Designing an antibody Fv against a Bacillales HTH merR-type domain-containing protein

This site poses a problem of mixed chemistry. On this HTH merR-type domain-containing protein from Bacillales, helices and a short loop display aromatic and aliphatic side chains among charges of both signs. A binder has to cover the oily patches without leaving buried polar groups unpaired.

Target: MESKVMSIGVVCELTGLTERQIRYYEERKLIFPERTKGGNRRYSFEDVKIIQEIHQKMQEGFNTFELKELNKTKKQRCTPIFR

Starting design: VH: QVQLVQSGAEVKKPGASVKVSCKASGYYFEESFMHWVRQAPGQGLEWMGRILPIFNMIKYAPRLQDRVTMTRDTSTSTVYMELSSLRSEDTAVYYCARSYDDEDIYWGQGTTVTVSS VL: DVVMTQSPLSLPVTLGQPASISCKSSQSLLYIYGKSRLNWFQQRPGQSPRRLIYWTSRRASGVPDRFSGSGSGTDFTLKISRVEAEDVGVYYCMQSGPNSDTFGQGTRLEIK

This is the structural model for those sequences.
Amino acid sequence: MESKVMSIGVVCELTGLTERQIRYYEERKLIFPERTKGGNRRYSFEDVKIIQEIHQKMQEGFNTFELKELNKTKKQRCTPIFR
Amino acid sequence: QVQLVQSGAEVKKPGASVKVSCKASGYYFEESFMHWVRQAPGQGLEWMGRILPIFNMIKYAPRLQDRVTMTRDTSTSTVYMELSSLRSEDTAVYYCARSYDDEDIYWGQGTTVTVSS
Amino acid sequence: DVVMTQSPLSLPVTLGQPASISCKSSQSLLYIYGKSRLNWFQQRPGQSPRRLIYWTSRRASGVPDRFSGSGSGTDFTLKISRVEAEDVGVYYCMQSGPNSDTFGQGTRLEIK
């Protein structure tokens, strides 16, 4: 099990994104941080990798719907081919 | 209901610049790609670039990247396209177009830019 | 830069007959999970374009099922199973890529 220990501030530093931009990806259901008792978001290194991958695809002009469709195919364990 | 209202027609001389606005309403402005596409008289469509306002993420068509600038103003829900060093071949109708998920693409009414000496 | 080439450029068709438009790219299109980012647009006279097909073969909302798209790699096709009078216009393919989107030159469909 991957530990979710990083704050959103650390994720901002690692990704170069603002908190609003990271929360946008959560609102679009592309990432799923855990919450502390106080309601603060916690992220893993896997979450950072996912955010970086999403952001790269957004730069290539994919919208969040297209990214959700690609994630559904990935979850079905079909062989992904990035070309 | 989605609406894209563009600024009015412009007549320019070669070497000048033009700035066309596209005011959006009826959706969350920052969350959709906005594209600029032009069509010269009797010609096909030419993609000029796109902007995603929430990230200020912009991509220009390579042929135009030295002359085109796209900006946004989130407080007015407006995207701007500025084309500099105008030539006669830049005479066209300029469209903004909103792209969101797999929904219909919504187009502005078009802005005619005429470049003549 | 990816060049999109359509054929034919002019397509006269009898009402009720099928129509087929070819679109070829100068290089393989962006390709994820068997889907190329290839769109088809229709532009009726005096109107803004309308998207018909995205991701090679998915119909946009409200597009009749007589329109279908297919292809992979560099070769793509739009088919209309039975042409109706409302189908008159210019059809464009368009690729969406990481560096640019590019349109084909257009195919003018007319009823003969």
């Amino acid at each position: 099990m991957e530990s979710k220990v990083m704050s959103i501030g650390v994720v901002c530093e690692l990704t170069g994104l603002t908190e609003r931009q990271i929360r946008y990806y959560e609102e679009r259901k592309l990432i799923f941080p855990e919450r502390t008792k106080g309601g603060n978001r916690r992220y893993s290194f896997e979450d950072v990798k996912i955010i970086q991958e999403i952001h790269q695809k957004m730069q290539e002009g994919f919208n969040t719907f297209e990214l959700k469709e690609l994630n559904k195919t990935k979850k079905q364990r079909c062989t992904p081919i990035f070309r | 209901q989605v609406q894209l209202v563009q600024s009015g027609a412009e007549v320019k001389k070669p070497g000048a610049s033009v700035k066309v606005s596209c005011k959006a309403s009826g959706y969350y402005f920052e969350e959709s790609f906005m594209h600029w596409v032009r069509q010269a008289p009797g010609q096909g469509l030419e993609w000029m670039g796109r902007i995603l306002p929430i990230f200020n993420m912009i991509k220009y068509a390579p042929r135009l990247q030295d002359r085109v600038t796209m900006t946004r103003d989130t407080s007015t829900s407006t995207v701007y396209m500025e084309l500099s060093s105008l030539r006669s071949e830049d005479t066209a109708v300029y469209y903004c177009a909103r792209s969101y998920d797999d929904e219909d693409i919504y187009w502005g009414q078009g802005t005619t830019v005429t470049v003549s000496s | 830069d990816v060049v999109m080439t359509q054929s034919p450029l002019s397509l006269p068709v009898t009402l009720g007959q099928p129509a087929s438009i070819s679109c070829k790219s100068s290089q393989s299109l962006l390709y994820i999970y068997g889907k190329s980012r290839l769109n088809w647009f229709q532009q009726r006279p005096g109107q803004s374009p309308r998207r018909l097909i995205y991701w090679t073969s998915r119909r946009a909302s409200g597009v009749p099922d007589r329109f279908s798209g297919s292809g992979s790699g560099t070769d793509f096709t739009l088919k209309i199973s039975r042409v109706e009078a409302e189908d008159v216009g210019v059809y464009y393919c368009m690729q969406s890529g990481p560096n640019s989107d590019t349109f084909g030159q257009g195919t003018r469909l007319e009823i003969k």

Every structure here, and every gain, loss or tie, is a computational estimate rather than a measurement. Residues marked heavy or light belong to the antibody, and all others to the target. Numbering is sequential along each chain. Each candidate is made from and compared with the baseline, the best design so far.

1. Should we expect leucine in place of heavy Ile54, with tryptophan in place of heavy Phe33, to change binding? The isoleucine lies against Arg20 and Tyr24, the phenylalanine against Gly61 and Asn63. Predicted binding changes for the better, and this becomes the baseline. Leucine adds packing against Gln21, while tryptophan, whose ring carries a donor, hydrogen-bonds to the Phe62 backbone. Either could explain the gain.

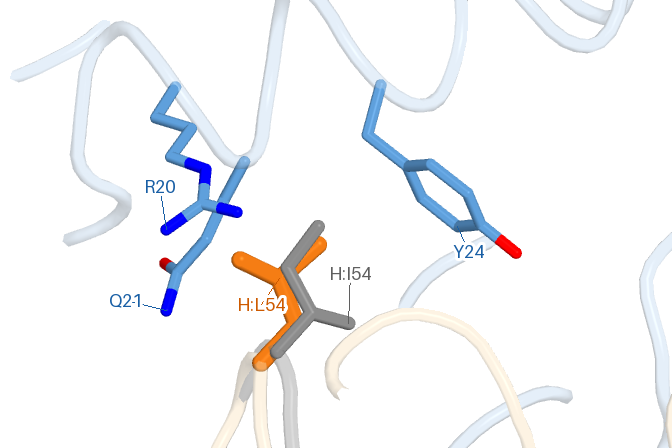
Leucine in place of heavy Ile54 beside Arg20, Gln21 and Tyr24, with the old side chain gray, the new one orange and target residues blue. Only one of the repeated predictions is pictured each time, with dashes for its possible hydrogen bonds; the description keeps to bonds found in a majority of the models.

2. True or false: phenylalanine in place of heavy Trp33, with aspartate in place of light Tyr33, weakens binding? The tryptophan holds the Gly61 to Asn63 loop, and the tyrosine touches Thr73, Lys74 and Ile81. False: predicted binding is about the same, and the baseline stays. The Phe62 bond and tyrosine packing disappear, but aspartate hydrogen-bonds to Thr73, and heavy Arg50 and heavy Asp101 gain bonds that may compensate.

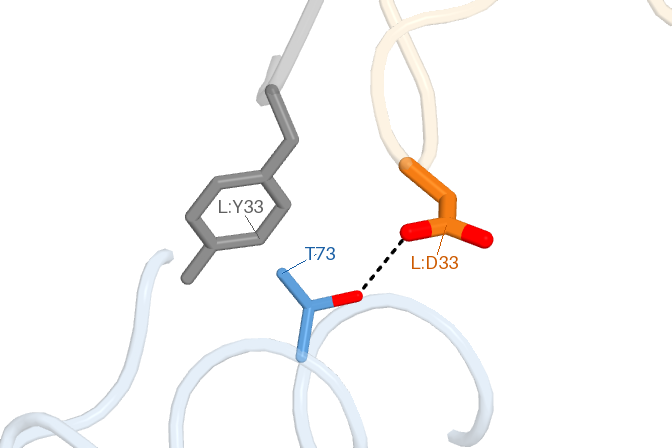
Aspartate in place of light Tyr33 near Thr73, with the old binder laid onto the new pose.

3. Is aspartate in place of heavy Glu31, with phenylalanine in place of heavy Leu54, affinity-enhancing, reducing or neutral? Both old residues touch Tyr24, and the leucine also meets Arg20 and Gln21. The pair is predicted to reduce affinity. Aspartate hydrogen-bonds to Tyr24 and avoids the like charge of Glu27, but heavy position 54 loses its backbone bond to Gln21. The bulkier ring may fit poorly, though neither mutation is tested alone.

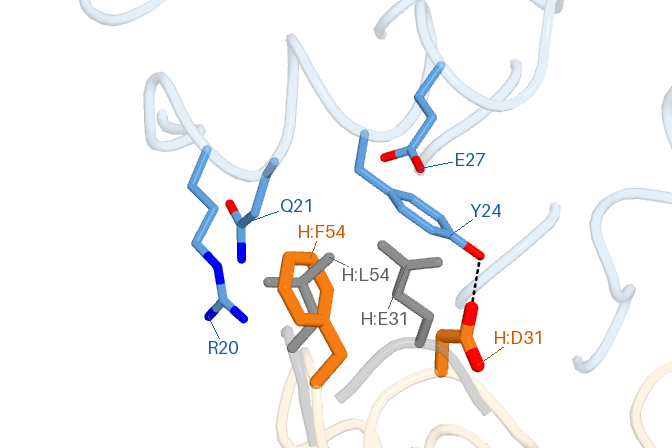
Phenylalanine in place of heavy Leu54 and aspartate in place of heavy Glu31, with Arg20, Gln21, Tyr24 and Glu27.

4. Does affinity improve with phenylalanine in place of heavy Leu52 and glutamate in place of heavy Phe55? The leucine grazes Met58, while the old ring nestles among Gln21, Tyr24, Tyr25 and His55. No, predicted affinity drops. The new phenylalanine reaches Tyr24 and Met58, and glutamate hydrogen-bonds to Thr18 but leaves the aromatic cluster. Losing that packing probably outweighs the additions.

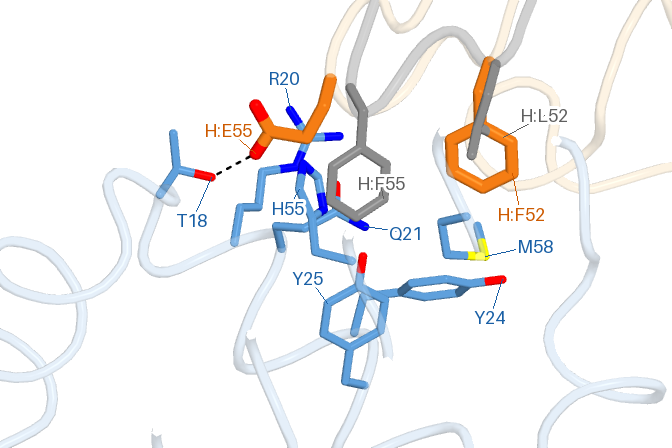
Glutamate in place of heavy Phe55 and phenylalanine in place of heavy Leu52, near Thr18, Gln21, Tyr24, Tyr25, His55 and Met58.

5. Should we expect proline in place of heavy Ser99 and phenylalanine in place of heavy Tyr100 to leave binding intact? The serine skims Asn63, and the tyrosine packs against and hydrogen-bonds to Arg28. Modelled binding changes for the worse. Proline finds no lasting contact, and phenylalanine only brushes Asn63. Releasing Arg28 with nothing in return may be the cost, or proline may constrain the loop unfavorably.

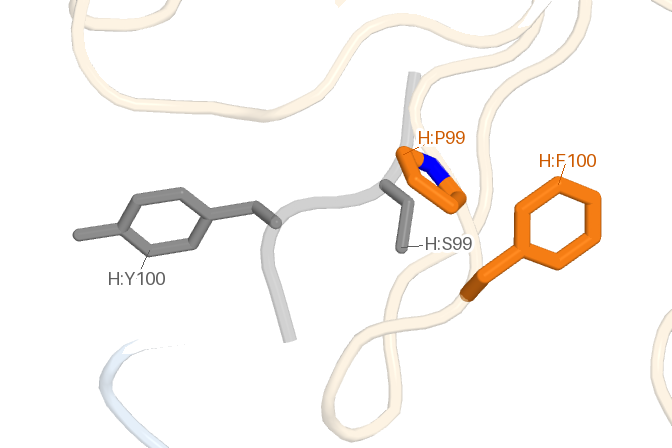
Phenylalanine in place of heavy Tyr100 and proline in place of heavy Ser99, with the old binder laid onto the new pose.

6. True or false: binding suffers with glutamine in place of heavy Phe55 and arginine in place of light Pro98? The phenylalanine occupies the aromatic cluster, and the proline rests on Glu60. True, predicted binding is weaker. Arginine forms a salt bridge with Glu60 and glutamine bonds to Gln21, but the ring's contacts with Tyr24, Tyr25 and His55 vanish. Again a polar group seems a poor substitute there.

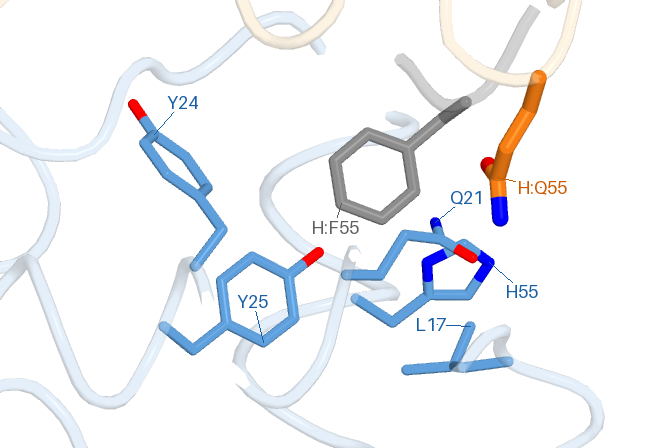
Glutamine in place of heavy Phe55, with Leu17, Gln21, Tyr24, Tyr25 and His55.

7. How would you categorise glutamine in place of heavy Glu30 with tyrosine in place of heavy Met57? The glutamate makes a salt bridge with Arg20, and the methionine touches His55, Met58 and Gln59. The computed effect is affinity-reducing. Neutral glutamine gives up the bridge. Tyrosine hydrogen-bonds to His55, but heavy Phe55 loses contact with that histidine, so lost charge or crowding could be responsible.

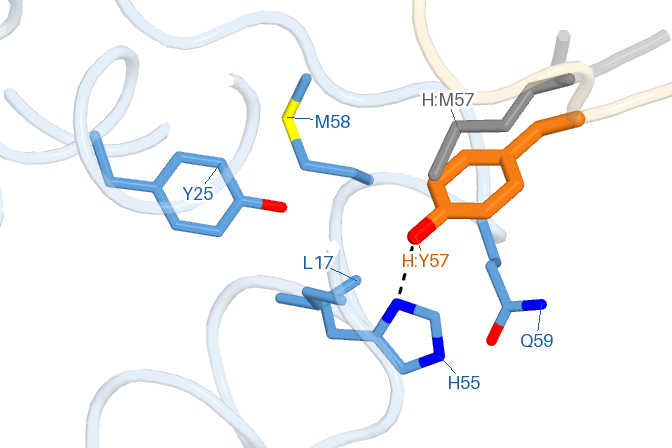
Tyrosine in place of heavy Met57, with Leu17, Tyr25, His55, Met58 and Gln59.

8. Can you tell whether glycine in place of heavy Tyr100 and isoleucine in place of light Lys35 improve affinity? The tyrosine engages Arg28, while the lysine hardly reaches Thr73. Yes, predicted affinity improves, and both mutations enter the baseline. The glycine backbone and heavy Ser99 hydrogen-bond to Asn63, heavy Asp101 takes over Arg28, and isoleucine settles against Leu70. A more flexible loop, added hydrophobic contact or both may account for the gain.

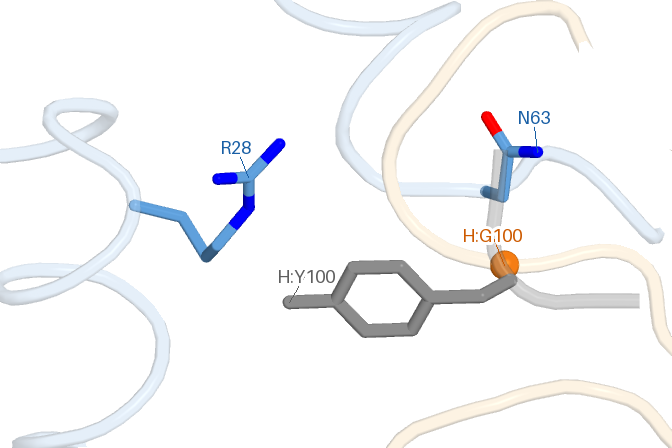
Glycine in place of heavy Tyr100, with Arg28 and Asn63.

9. Should isoleucine in place of heavy Met57 and aspartate in place of light Tyr33 preserve binding or change it? The methionine spans His55, Met58 and Gln59, and the tyrosine now lies along Thr73, Lys74 and Arg77. They are predicted to change it for the worse. Isoleucine keeps only Gln59, while aspartate shifts to Leu70 and a salt bridge with Lys57. The new charge pair apparently cannot repay the lost packing.

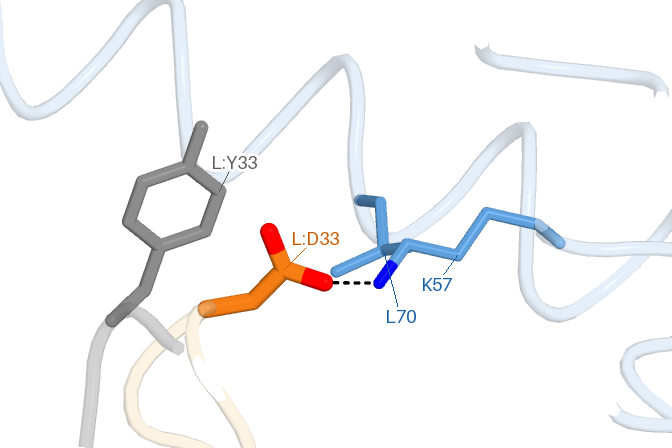
Aspartate in place of light Tyr33 near Lys57 and Leu70, with the old binder laid onto the new pose.

10. True or false: aspartate in place of heavy Glu30, with isoleucine in place of heavy Met57, loosens binding? The glutamate pairs with Arg20, and the methionine covers His55, Met58 and Gln59. False: this candidate is predicted to bind about as well, so the baseline stands. Aspartate keeps the bridge, heavy Glu31 adds another to Arg20, and isoleucine retains Met58 and Gln59. This points toward the light-chain mutation as the likelier problem in candidate 9.

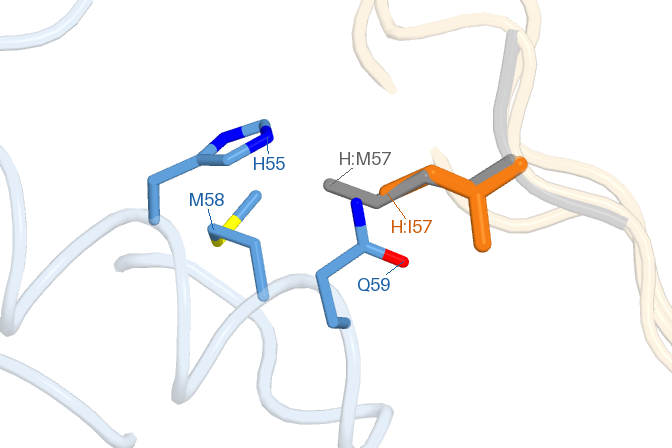
Isoleucine in place of heavy Met57, with His55, Met58 and Gln59.

11. Is glutamate in place of heavy Asp102, with aspartate in place of heavy Glu103, enhancing, reducing or neutral? The old aspartate grazes Asn63 and Phe65, and the old glutamate leans on Phe65. The swap is computed to be affinity-neutral and is not kept. Both positions retain their charge and contacts, which probably explains the tie. Nearby, heavy Asp101 trades its backbone bond to Arg28 for links to Phe65 and Lys68.

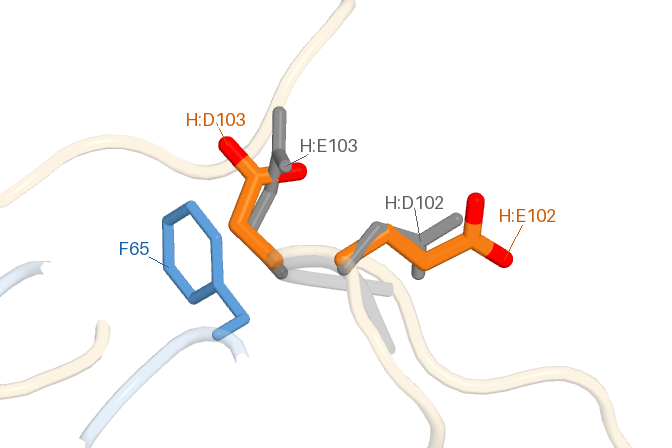
Glutamate in place of heavy Asp102 and aspartate in place of heavy Glu103, with Phe65.

12. Does aspartate in place of heavy Glu30, with threonine in place of light Tyr31, improve affinity? The glutamate bridges to Arg20, while the tyrosine hydrogen-bonds to Glu60 and touches Phe62. No, predicted affinity is steady, and the baseline stays. The bridge survives, but threonine has no stable partner. Light Tyr33 moves from Thr73 and Lys74 to Lys57 and Glu60, perhaps filling the gap.

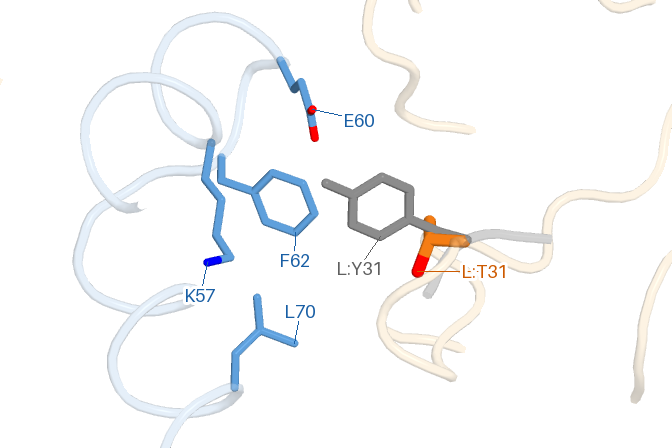
Threonine in place of light Tyr31, with Lys57, Glu60, Phe62 and Leu70.

13. Should we expect a change in binding from glutamate in place of heavy Asp102 and aspartate in place of light Tyr33? The old aspartate skims Asn63 and Phe65, and the tyrosine covers Thr73, Lys74 and Arg77. The predicted change is for the worse. Glutamate remains peripheral, and the new aspartate again turns to Lys57 and Leu70. Since candidate 11 tolerates this glutamate, losing the tyrosine is the likelier cause, although candidate 2 absorbs that loss in another background.

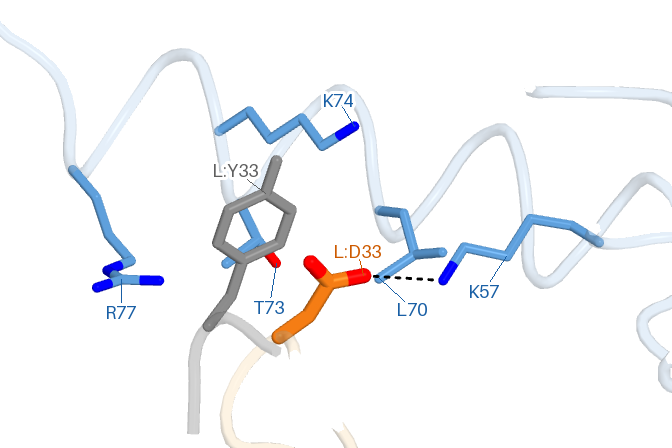
Aspartate in place of light Tyr33, with Lys57, Leu70, Thr73, Lys74 and Arg77.

14. True or false: serine in place of heavy Arg50 and histidine in place of light Trp55 weaken binding? The arginine brushes Gln59, Glu60 and Gly61, and the tryptophan covers Glu66, Glu69 and Leu70. True, predicted binding is far weaker. Histidine keeps a hydrogen bond to Glu66 but loses Glu69 and Leu70. Serine makes no steady contact, and three other heavy-chain residues lose interactions. Both large side chains may help seat the antibody, and their effects cannot be separated here.

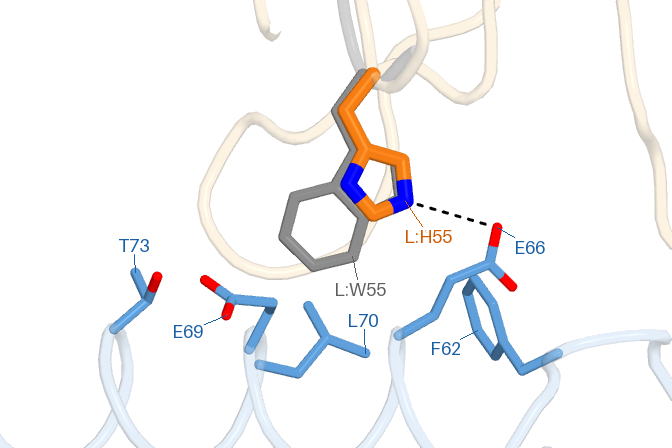
Histidine in place of light Trp55, with Phe62, Glu66, Glu69, Leu70 and Thr73.

15. How would you categorise aspartate in place of heavy Glu30 with leucine in place of light Arg58? The glutamate pairs with Arg20, while the arginine bridges to Glu69 and hydrogen-bonds to Thr73. The prediction is affinity-neutral, leaving the baseline as it is. Aspartate holds Arg20, but leucine loses both of the arginine's partners. Those interactions may be worth little if water can satisfy the same groups.

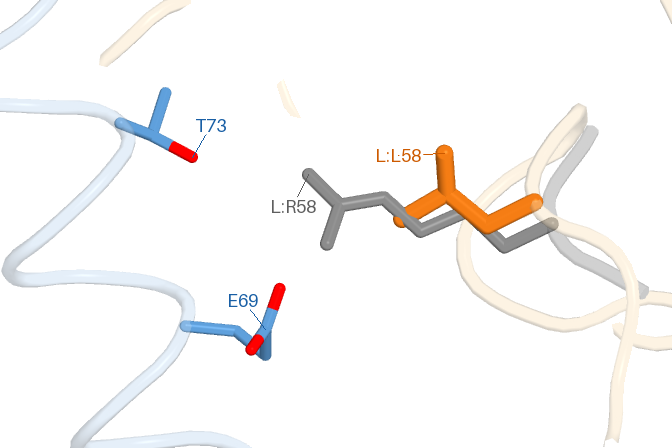
Leucine in place of light Arg58, with Glu69 and Thr73.

16. Does affinity rise with glutamate in place of heavy Asp102 and threonine in place of light Tyr31? The aspartate lightly touches Asn63 and Phe65, and the tyrosine engages Glu60 and Phe62. No, modelled affinity holds steady, and neither mutation is kept. Glutamate only grazes Phe65, and threonine loses the tyrosine's contacts. New salt bridges from heavy Glu31 to Arg20 and heavy Asp101 to Lys68 may offset this.

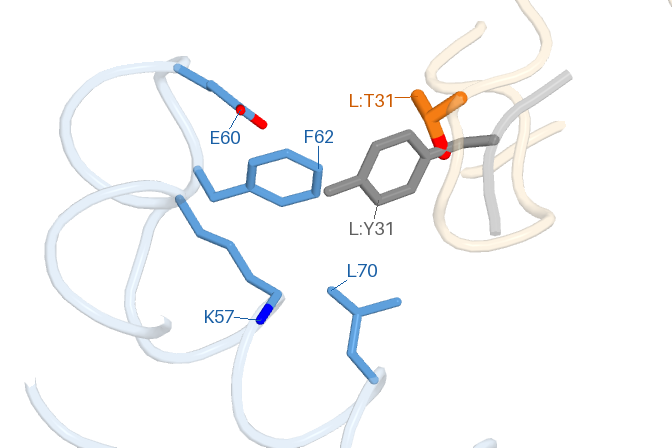
Threonine in place of light Tyr31, with Lys57, Glu60, Phe62 and Leu70.

The best design overall is candidate 8, which carries heavy Trp33, heavy Leu54, heavy Gly100 and light Ile35. It is predicted to bind far better than the starting design, and its interface is modelled with confidence.

Final design: VH: QVQLVQSGAEVKKPGASVKVSCKASGYYFEESWMHWVRQAPGQGLEWMGRILPLFNMIKYAPRLQDRVTMTRDTSTSTVYMELSSLRSEDTAVYYCARSGDDEDIYWGQGTTVTVSS VL: DVVMTQSPLSLPVTLGQPASISCKSSQSLLYIYGISRLNWFQQRPGQSPRRLIYWTSRRASGVPDRFSGSGSGTDFTLKISRVEAEDVGVYYCMQSGPNSDTFGQGTRLEIK

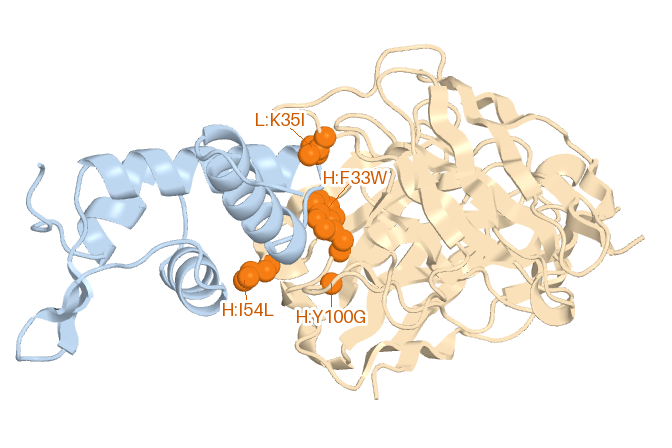
The whole final complex, with the target pale blue, the binder pale orange and side chains that differ from the start as orange spheres.

The predictions favor broad packing supported by hydrogen bonds to the target's short loop. Around Tyr24, that means an aromatic ring at heavy 55, leucine at heavy 54 and an acid of either length at heavy 30 to meet Arg20. At the loop, tryptophan at heavy 33 and glycine at heavy 100 bond to Phe62 and Asn63, while isoleucine at light 35 covers nearby Leu70. The favored mutations arrive in pairs, so their individual shares are uncertain. The predictions also favor keeping light Tyr33, and especially the pair of heavy Arg50 and light Trp55.

There appears to be more freedom at light 31, light 58, heavy 102 and heavy 103, and heavy 57 can accept isoleucine in one pairing. Candidates with a polar residue at heavy 55, phenylalanine at heavy 54, tyrosine at heavy 57 or proline at heavy 99 are all disfavored, each alongside a second mutation. Above all, the predictions advise against giving up a well-packed aromatic ring for a single new hydrogen bond or salt bridge.